# Shaping a nanobody against a CopG family regulator

The surface covered by this nanobody (VHH) consists of one face of a helix, a short loop and the strand that follows it. It belongs to the target, a bacterial CopG family transcriptional regulator.

Target sequence: MEKRIGVVGIIVENRLENAPKVNAILSHHASMILGRMGIPDRERDLGLIALVIEGTTDEIGALTGKLGALPGVTVKTALAPPKGEKKK

Starting nanobody: QVQLQESGGGLVQAGGSLRLSCAASGTTFRINDMGWYRQAPGKERELVASIASDGSTIYADSVKGRFTISRDNAKNTVYLQMNSLKPEDTAVYYCAVWAAIPGAYYVQRLYWGQGTQVTVSS

All structures and changes in binding described here come from computation, not measurement. Residues are numbered sequentially along each chain, without an antibody numbering scheme.

At the outset, the binder's framework residues Tyr37, Leu47 and Trp112, with Ile58 of CDR2, cover the target helix from Ala24 to Ser31. CDR3 follows the target's loop and strand from Ile33 to Ile39, and Asp33 of CDR1 forms a salt bridge with target Arg36. Each design is built from, and compared with, the best so far, called the incumbent.

## 1. D33W + Q108T

Against the target, the D33W + Q108T form is predicted to perform worse than the incumbent, here the starting nanobody. Both original residues engage target Arg36: Asp33 through charge, and Gln108 of CDR3 through hydrogen bonds, including one between backbones. Tryptophan has no negative charge and threonine has less reach, so either may weaken that hold, although the variant cannot be placed reliably.

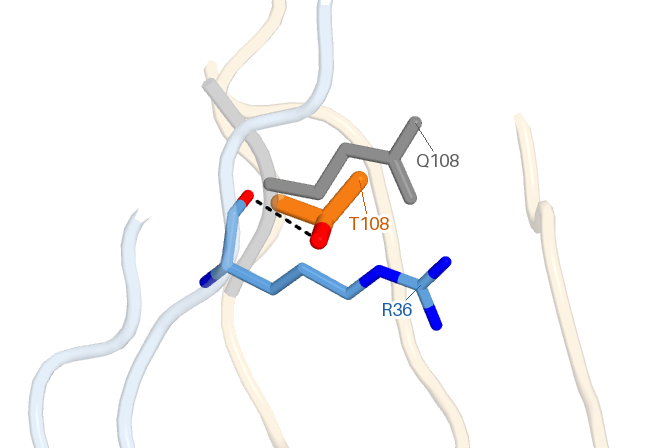
Q108T beside target Arg36, with the old side chain in gray, the new one in orange and the target in blue. Dashes in these pictures mark polar contacts in a single prediction; the text follows the consensus of the predictions, so the two can differ.

## 2. R109L + L110I

With R109L + L110I, the binder is expected to bind more tightly. CDR3 position 109 only grazes target Leu34 and Gly35, as arginine or leucine. Ile110 keeps leucine's contact with target Ala30 and adds packing and a backbone hydrogen bond with Leu34. Isoleucine's β-branched side chain favors an extended backbone, which may suit pairing with a strand, but the two substitutions cannot be credited separately. Both carry forward.

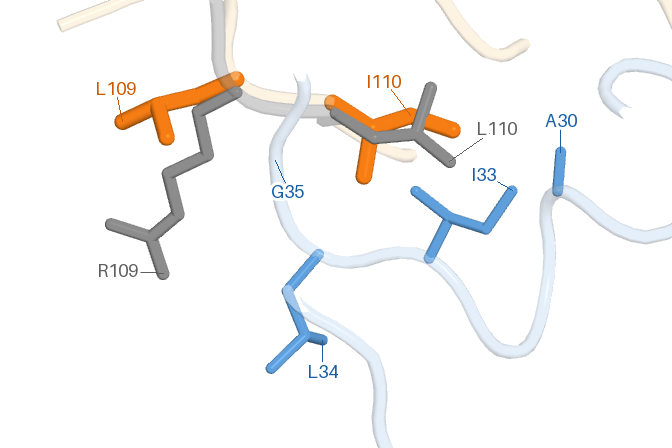
R109L and L110I with target Ala30, Ile33, Leu34 and Gly35.

## 3. Q108E + I110L

Variant Q108E + I110L shows a large predicted loss of affinity, with no dependable binding geometry. Glutamate might seem a natural partner for target Arg36, but it gives up the hydrogen-bond donor of glutamine's amide. Meanwhile, position 110 reverts to a residue that earlier lacked the Leu34 contacts.

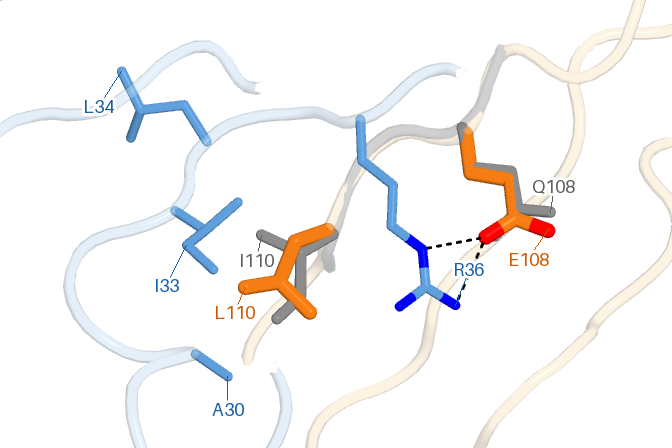
Q108E and I110L with target Ala30, Ile33, Leu34 and Arg36.

## 4. Y106S + L109E

The Y106S + L109E form is predicted to perform worse than the incumbent. In the incumbent, Tyr106 of CDR3 rests on target Ile39 and makes a backbone hydrogen bond with Gly38. Serine keeps the bond but loses the packing, while Glu109 just brushes target Leu34. Reduced nonpolar contact is a plausible cause.

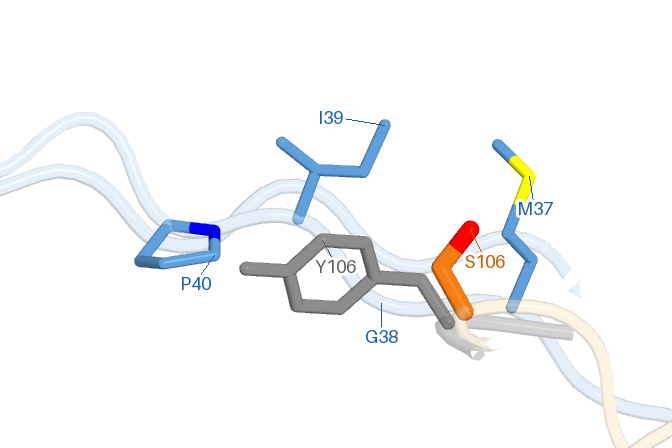
Y106S beside target Met37, Gly38, Ile39 and Pro40.

## 5. Y105P + Y106L

With Y105P + Y106L, tighter binding is expected. Leu106 still lies against target Ile39, though the Gly38 hydrogen bond disappears. Position 105 makes no lasting contact before or after, so proline may act by stiffening CDR3. Elsewhere, binder Arg45 now packs against target Ser31, and binder Gln108 against Arg36, suggesting a wider adjustment. The pair joins the incumbent.

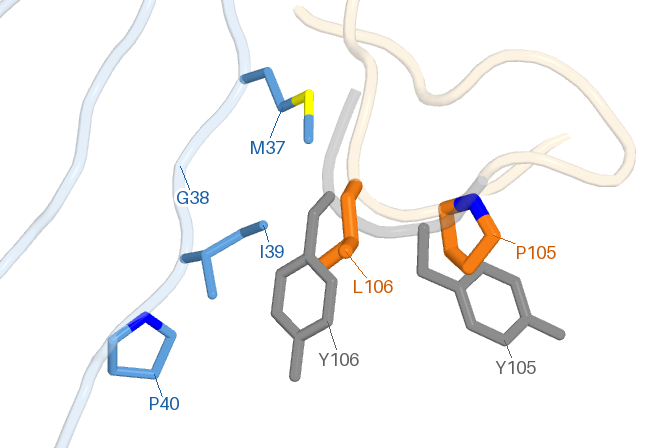
Y105P and Y106L with target Met37, Gly38, Ile39 and Pro40.

## 6. L109Y + I110E

Variant L109Y + I110E brings a steep predicted drop in affinity, and its placement is uncertain. Glutamate would put a charge where Ile110 meets the nonpolar target residues Ala30 and Leu34. The bulkier tyrosine at the peripheral position 109 may also contribute.

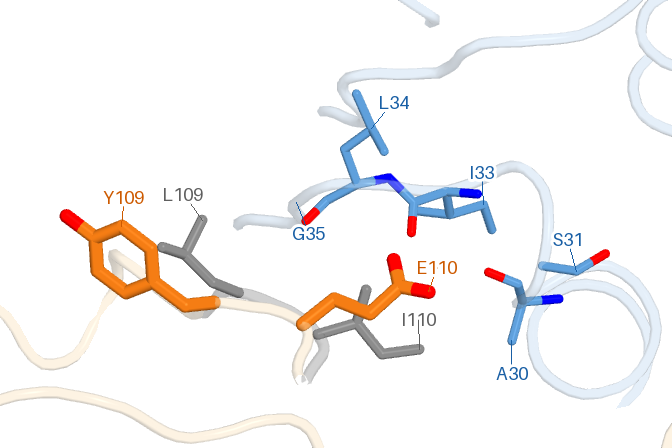
L109Y and I110E, overlaid on the earlier design's pose, with target Ala30, Ser31, Ile33, Leu34 and Gly35.

## 7. D33Q + V107E

The D33Q + V107E form is predicted to perform far worse than the incumbent. No trustworthy complex emerges, but chemistry offers two explanations. Neutral glutamine cannot form a salt bridge with target Arg36, and glutamate is a poor replacement for the CDR3 valine lying against target Met37.

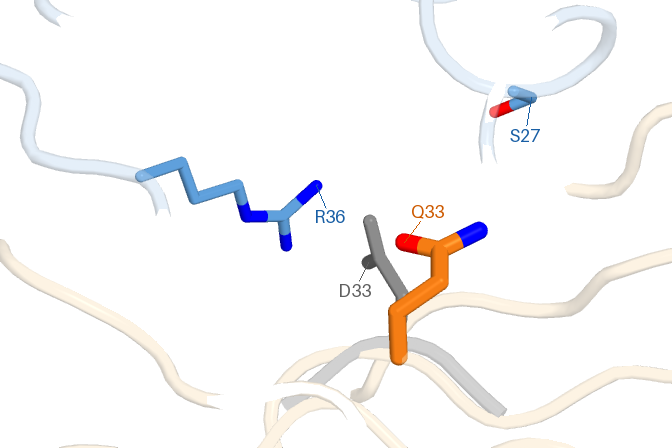
D33Q, superimposed on the earlier design's pose, near target Ser27 and Arg36.

## 8. I58A + L109E

With I58A + L109E, the binder is expected to bind much less tightly, and its orientation is unresolved. Alanine probably cannot fill the space where Ile58 meets Ala24 on the target helix. Glu109 also appears in design 4, however, so it may share responsibility.

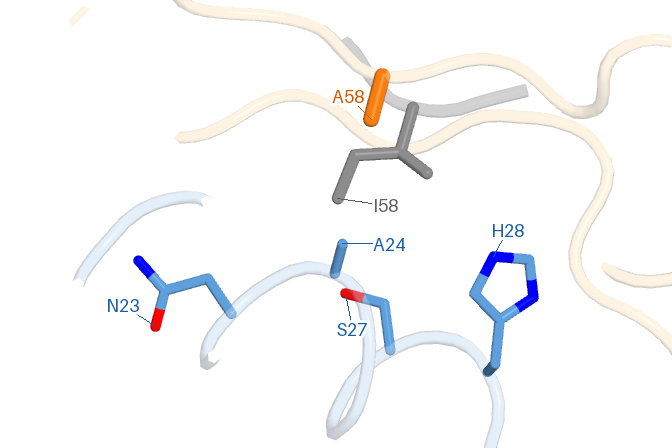
I58A beside target Asn23, Ala24, Ser27 and His28.

## 9. Q108S + I110W

Variant Q108S + I110W gives a large predicted affinity loss and no convincing complex. Serine is probably too short to lie along target Arg36 as glutamine does. Tryptophan is hydrophobic, but may be too large for the place Ile110 occupies against target Ala30 and Leu34.

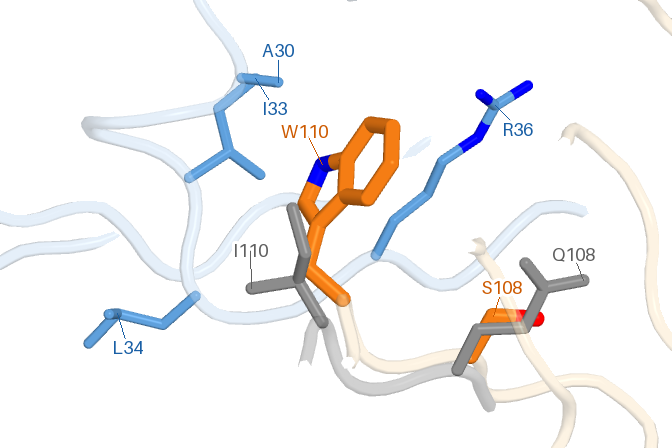
Q108S and I110W with target Ala30, Ile33, Leu34 and Arg36.

## 10. D33K + I58V

The D33K + I58V form is computed to fall far below the incumbent. Lysine would face target Arg36 with a like charge, and valine shortens the side chain that reaches target Ala24. Repulsion seems the likelier problem, though there is no reliable structure to check.

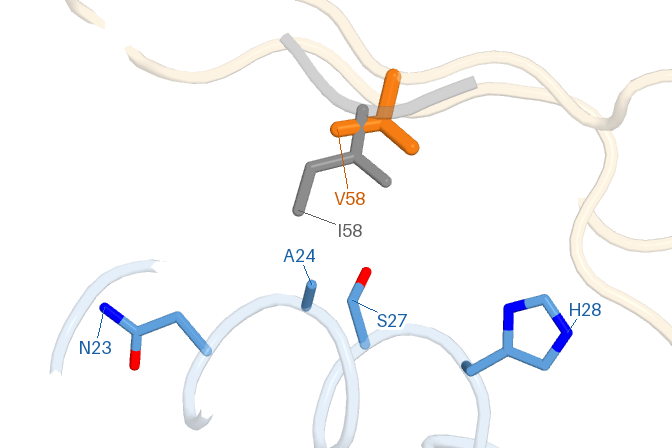
I58V near target Asn23, Ala24, Ser27 and His28.

## 11. S50R + I110L

With S50R + I110L, much weaker binding is expected, and the model settles on no clear arrangement. Ser50 of CDR2 only skims target Ser27, so a long, charged arginine may crowd the helix. The starting design accommodates Leu110, which suggests that the reversion is not the whole explanation.

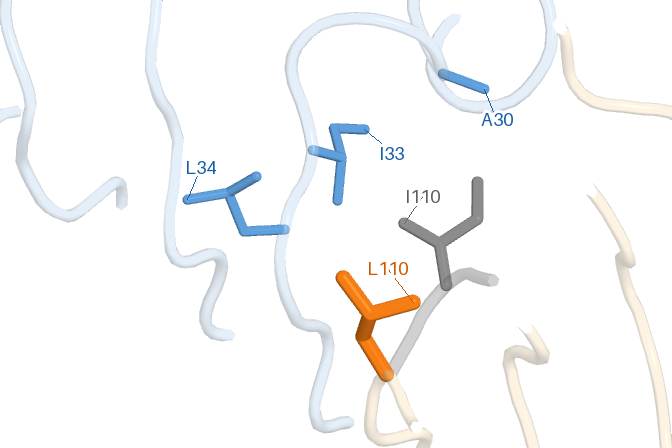
I110L with target Ala30, Ile33 and Leu34.

## 12. D33Q + Q108W

Variant D33Q + Q108W shows a sharp predicted fall in affinity. As in design 1, two partners of target Arg36 change together and the binding mode becomes uncertain. The acid is neutralized and a flexible amide becomes a bulky ring, probably leaving the arginine poorly matched.

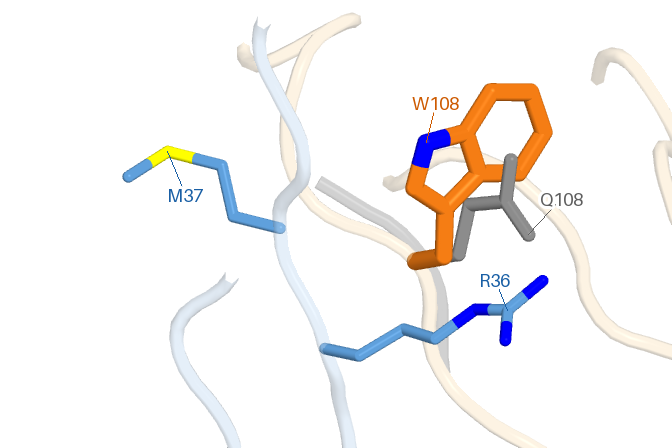
Q108W beside target Arg36 and Met37.

## 13. A100S + I101P

Against the target, the A100S + I101P form is predicted to outperform the incumbent. Neither CDR3 position touches the target consistently, before or after, and binder Val107 loses its packing against target Met37. The contacts do not explain the gain, though proline may help preorganize the loop. Both substitutions are kept.

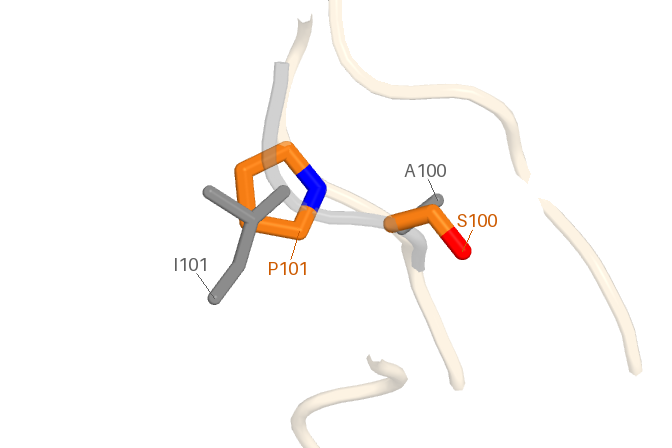
A100S and I101P, with no target residue near enough to be drawn.

## 14. D33E + I110D

With D33E + I110D, the binder is expected to bind far less tightly, and it cannot be positioned with confidence. Glu33 preserves the charge facing target Arg36. Asp110 is more suspect, since it would bring a carboxylate against the nonpolar target residues Ala30 and Leu34.

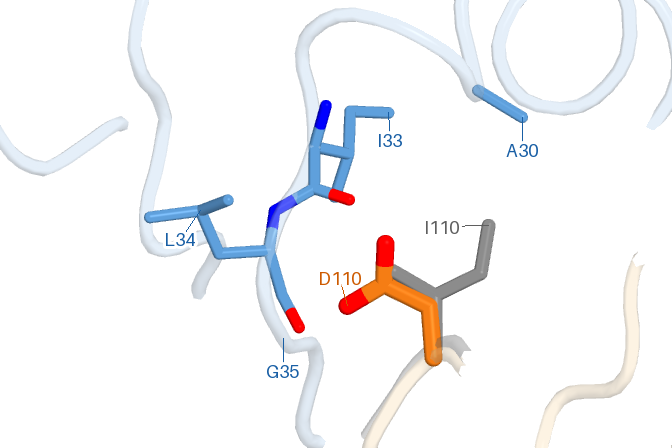
I110D, laid onto the earlier design's pose, with target Ala30, Ile33, Leu34 and Gly35.

## 15. L106F + L109M

Variant L106F + L109M yields a predicted loss of affinity. In the present incumbent, Leu106 packs against both Met37 and Ile39 of the target. Phenylalanine keeps Ile39 and regains the Gly38 backbone bond but loses Met37, while Met109 remains marginal, as leucine was. Packing may matter more here than that hydrogen bond.

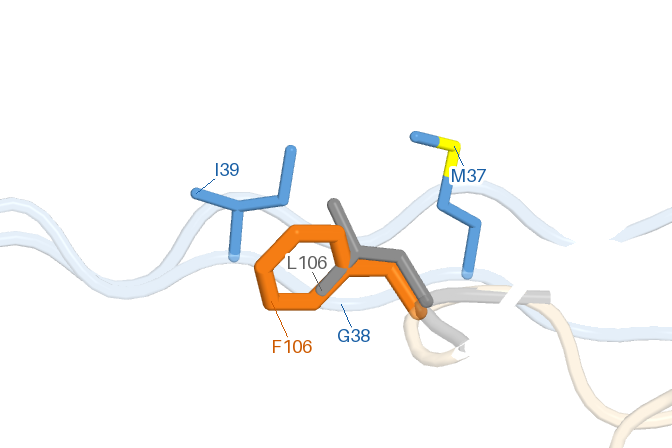
L106F with target Met37, Gly38 and Ile39.

## 16. D33E + L106I

The D33E + L106I form is predicted to perform worse than the incumbent. Glu33 retains the salt bridge with target Arg36 and adds a hydrogen bond to Ser27, while Ile106 still meets target Met37 and Ile39. Binder Arg45, however, loses contact with target Ser31. The local contacts do not account for the decline, which may reflect a small shift in fit.

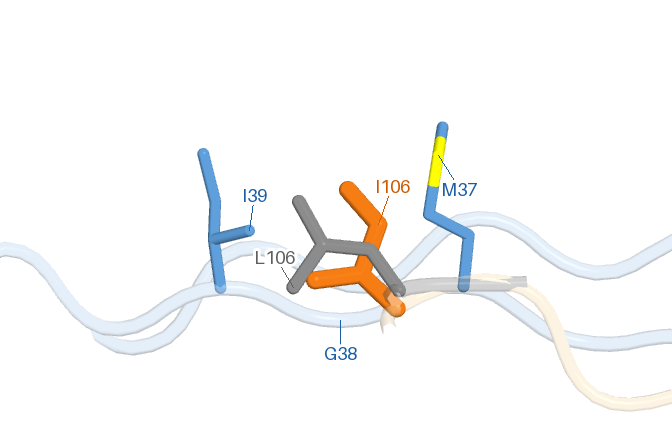
L106I with target Met37, Gly38 and Ile39.

## The resulting nanobody

Design 13 is the best overall, combining A100S + I101P + Y105P + Y106L + R109L + L110I, all in CDR3. It is predicted to bind far better than the starting nanobody, and its modelled interface is moderately confident.

Final sequence: QVQLQESGGGLVQAGGSLRLSCAASGTTFRINDMGWYRQAPGKERELVASIASDGSTIYADSVKGRFTISRDNAKNTVYLQMNSLKPEDTAVYYCAVWASPPGAPLVQLIYWGQGTQVTVSS

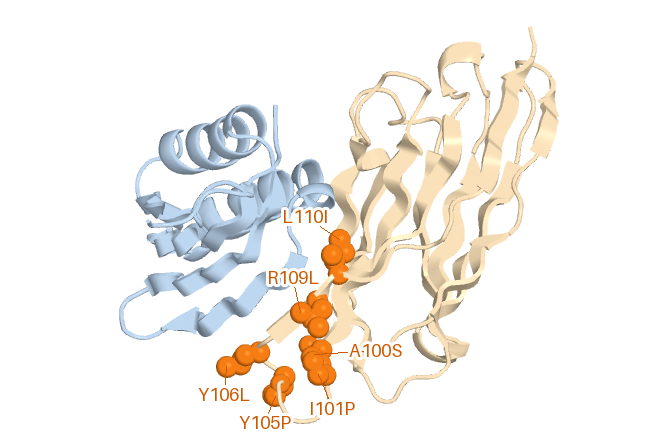
The final complex, with the target in pale blue, the binder in pale orange and side chains that differ from the start as orange spheres.

## What the predictions favor

Around target Arg36, the predictions favor an acid at binder position 33, preferably aspartate, with glutamine at 108 and Trp98 packing alongside. The nonpolar patches suit medium-sized aliphatic side chains on the binder: Ile110 against target Ala30 and Leu34, Leu106 against Met37 and Ile39, and Ile58 against Ala24. Binder Tyr37, Arg45, Leu47 and Trp112 complete the cover of the helix. Away from the interface, prolines at binder positions 101 and 105 accompany predicted gains.

The substitutions to avoid in the binder are those that remove the charge at 33, replace Gln108, put an acid or a large ring at 110, add bulk at 50, or shrink 58 or 106. Acids at 107 and 109 also appear only in poorer designs. Binder Glu44 remains near the like-charged target Glu59, a possible repulsion left untested. Because every design changes two residues together, these preferences are inferences from pairs.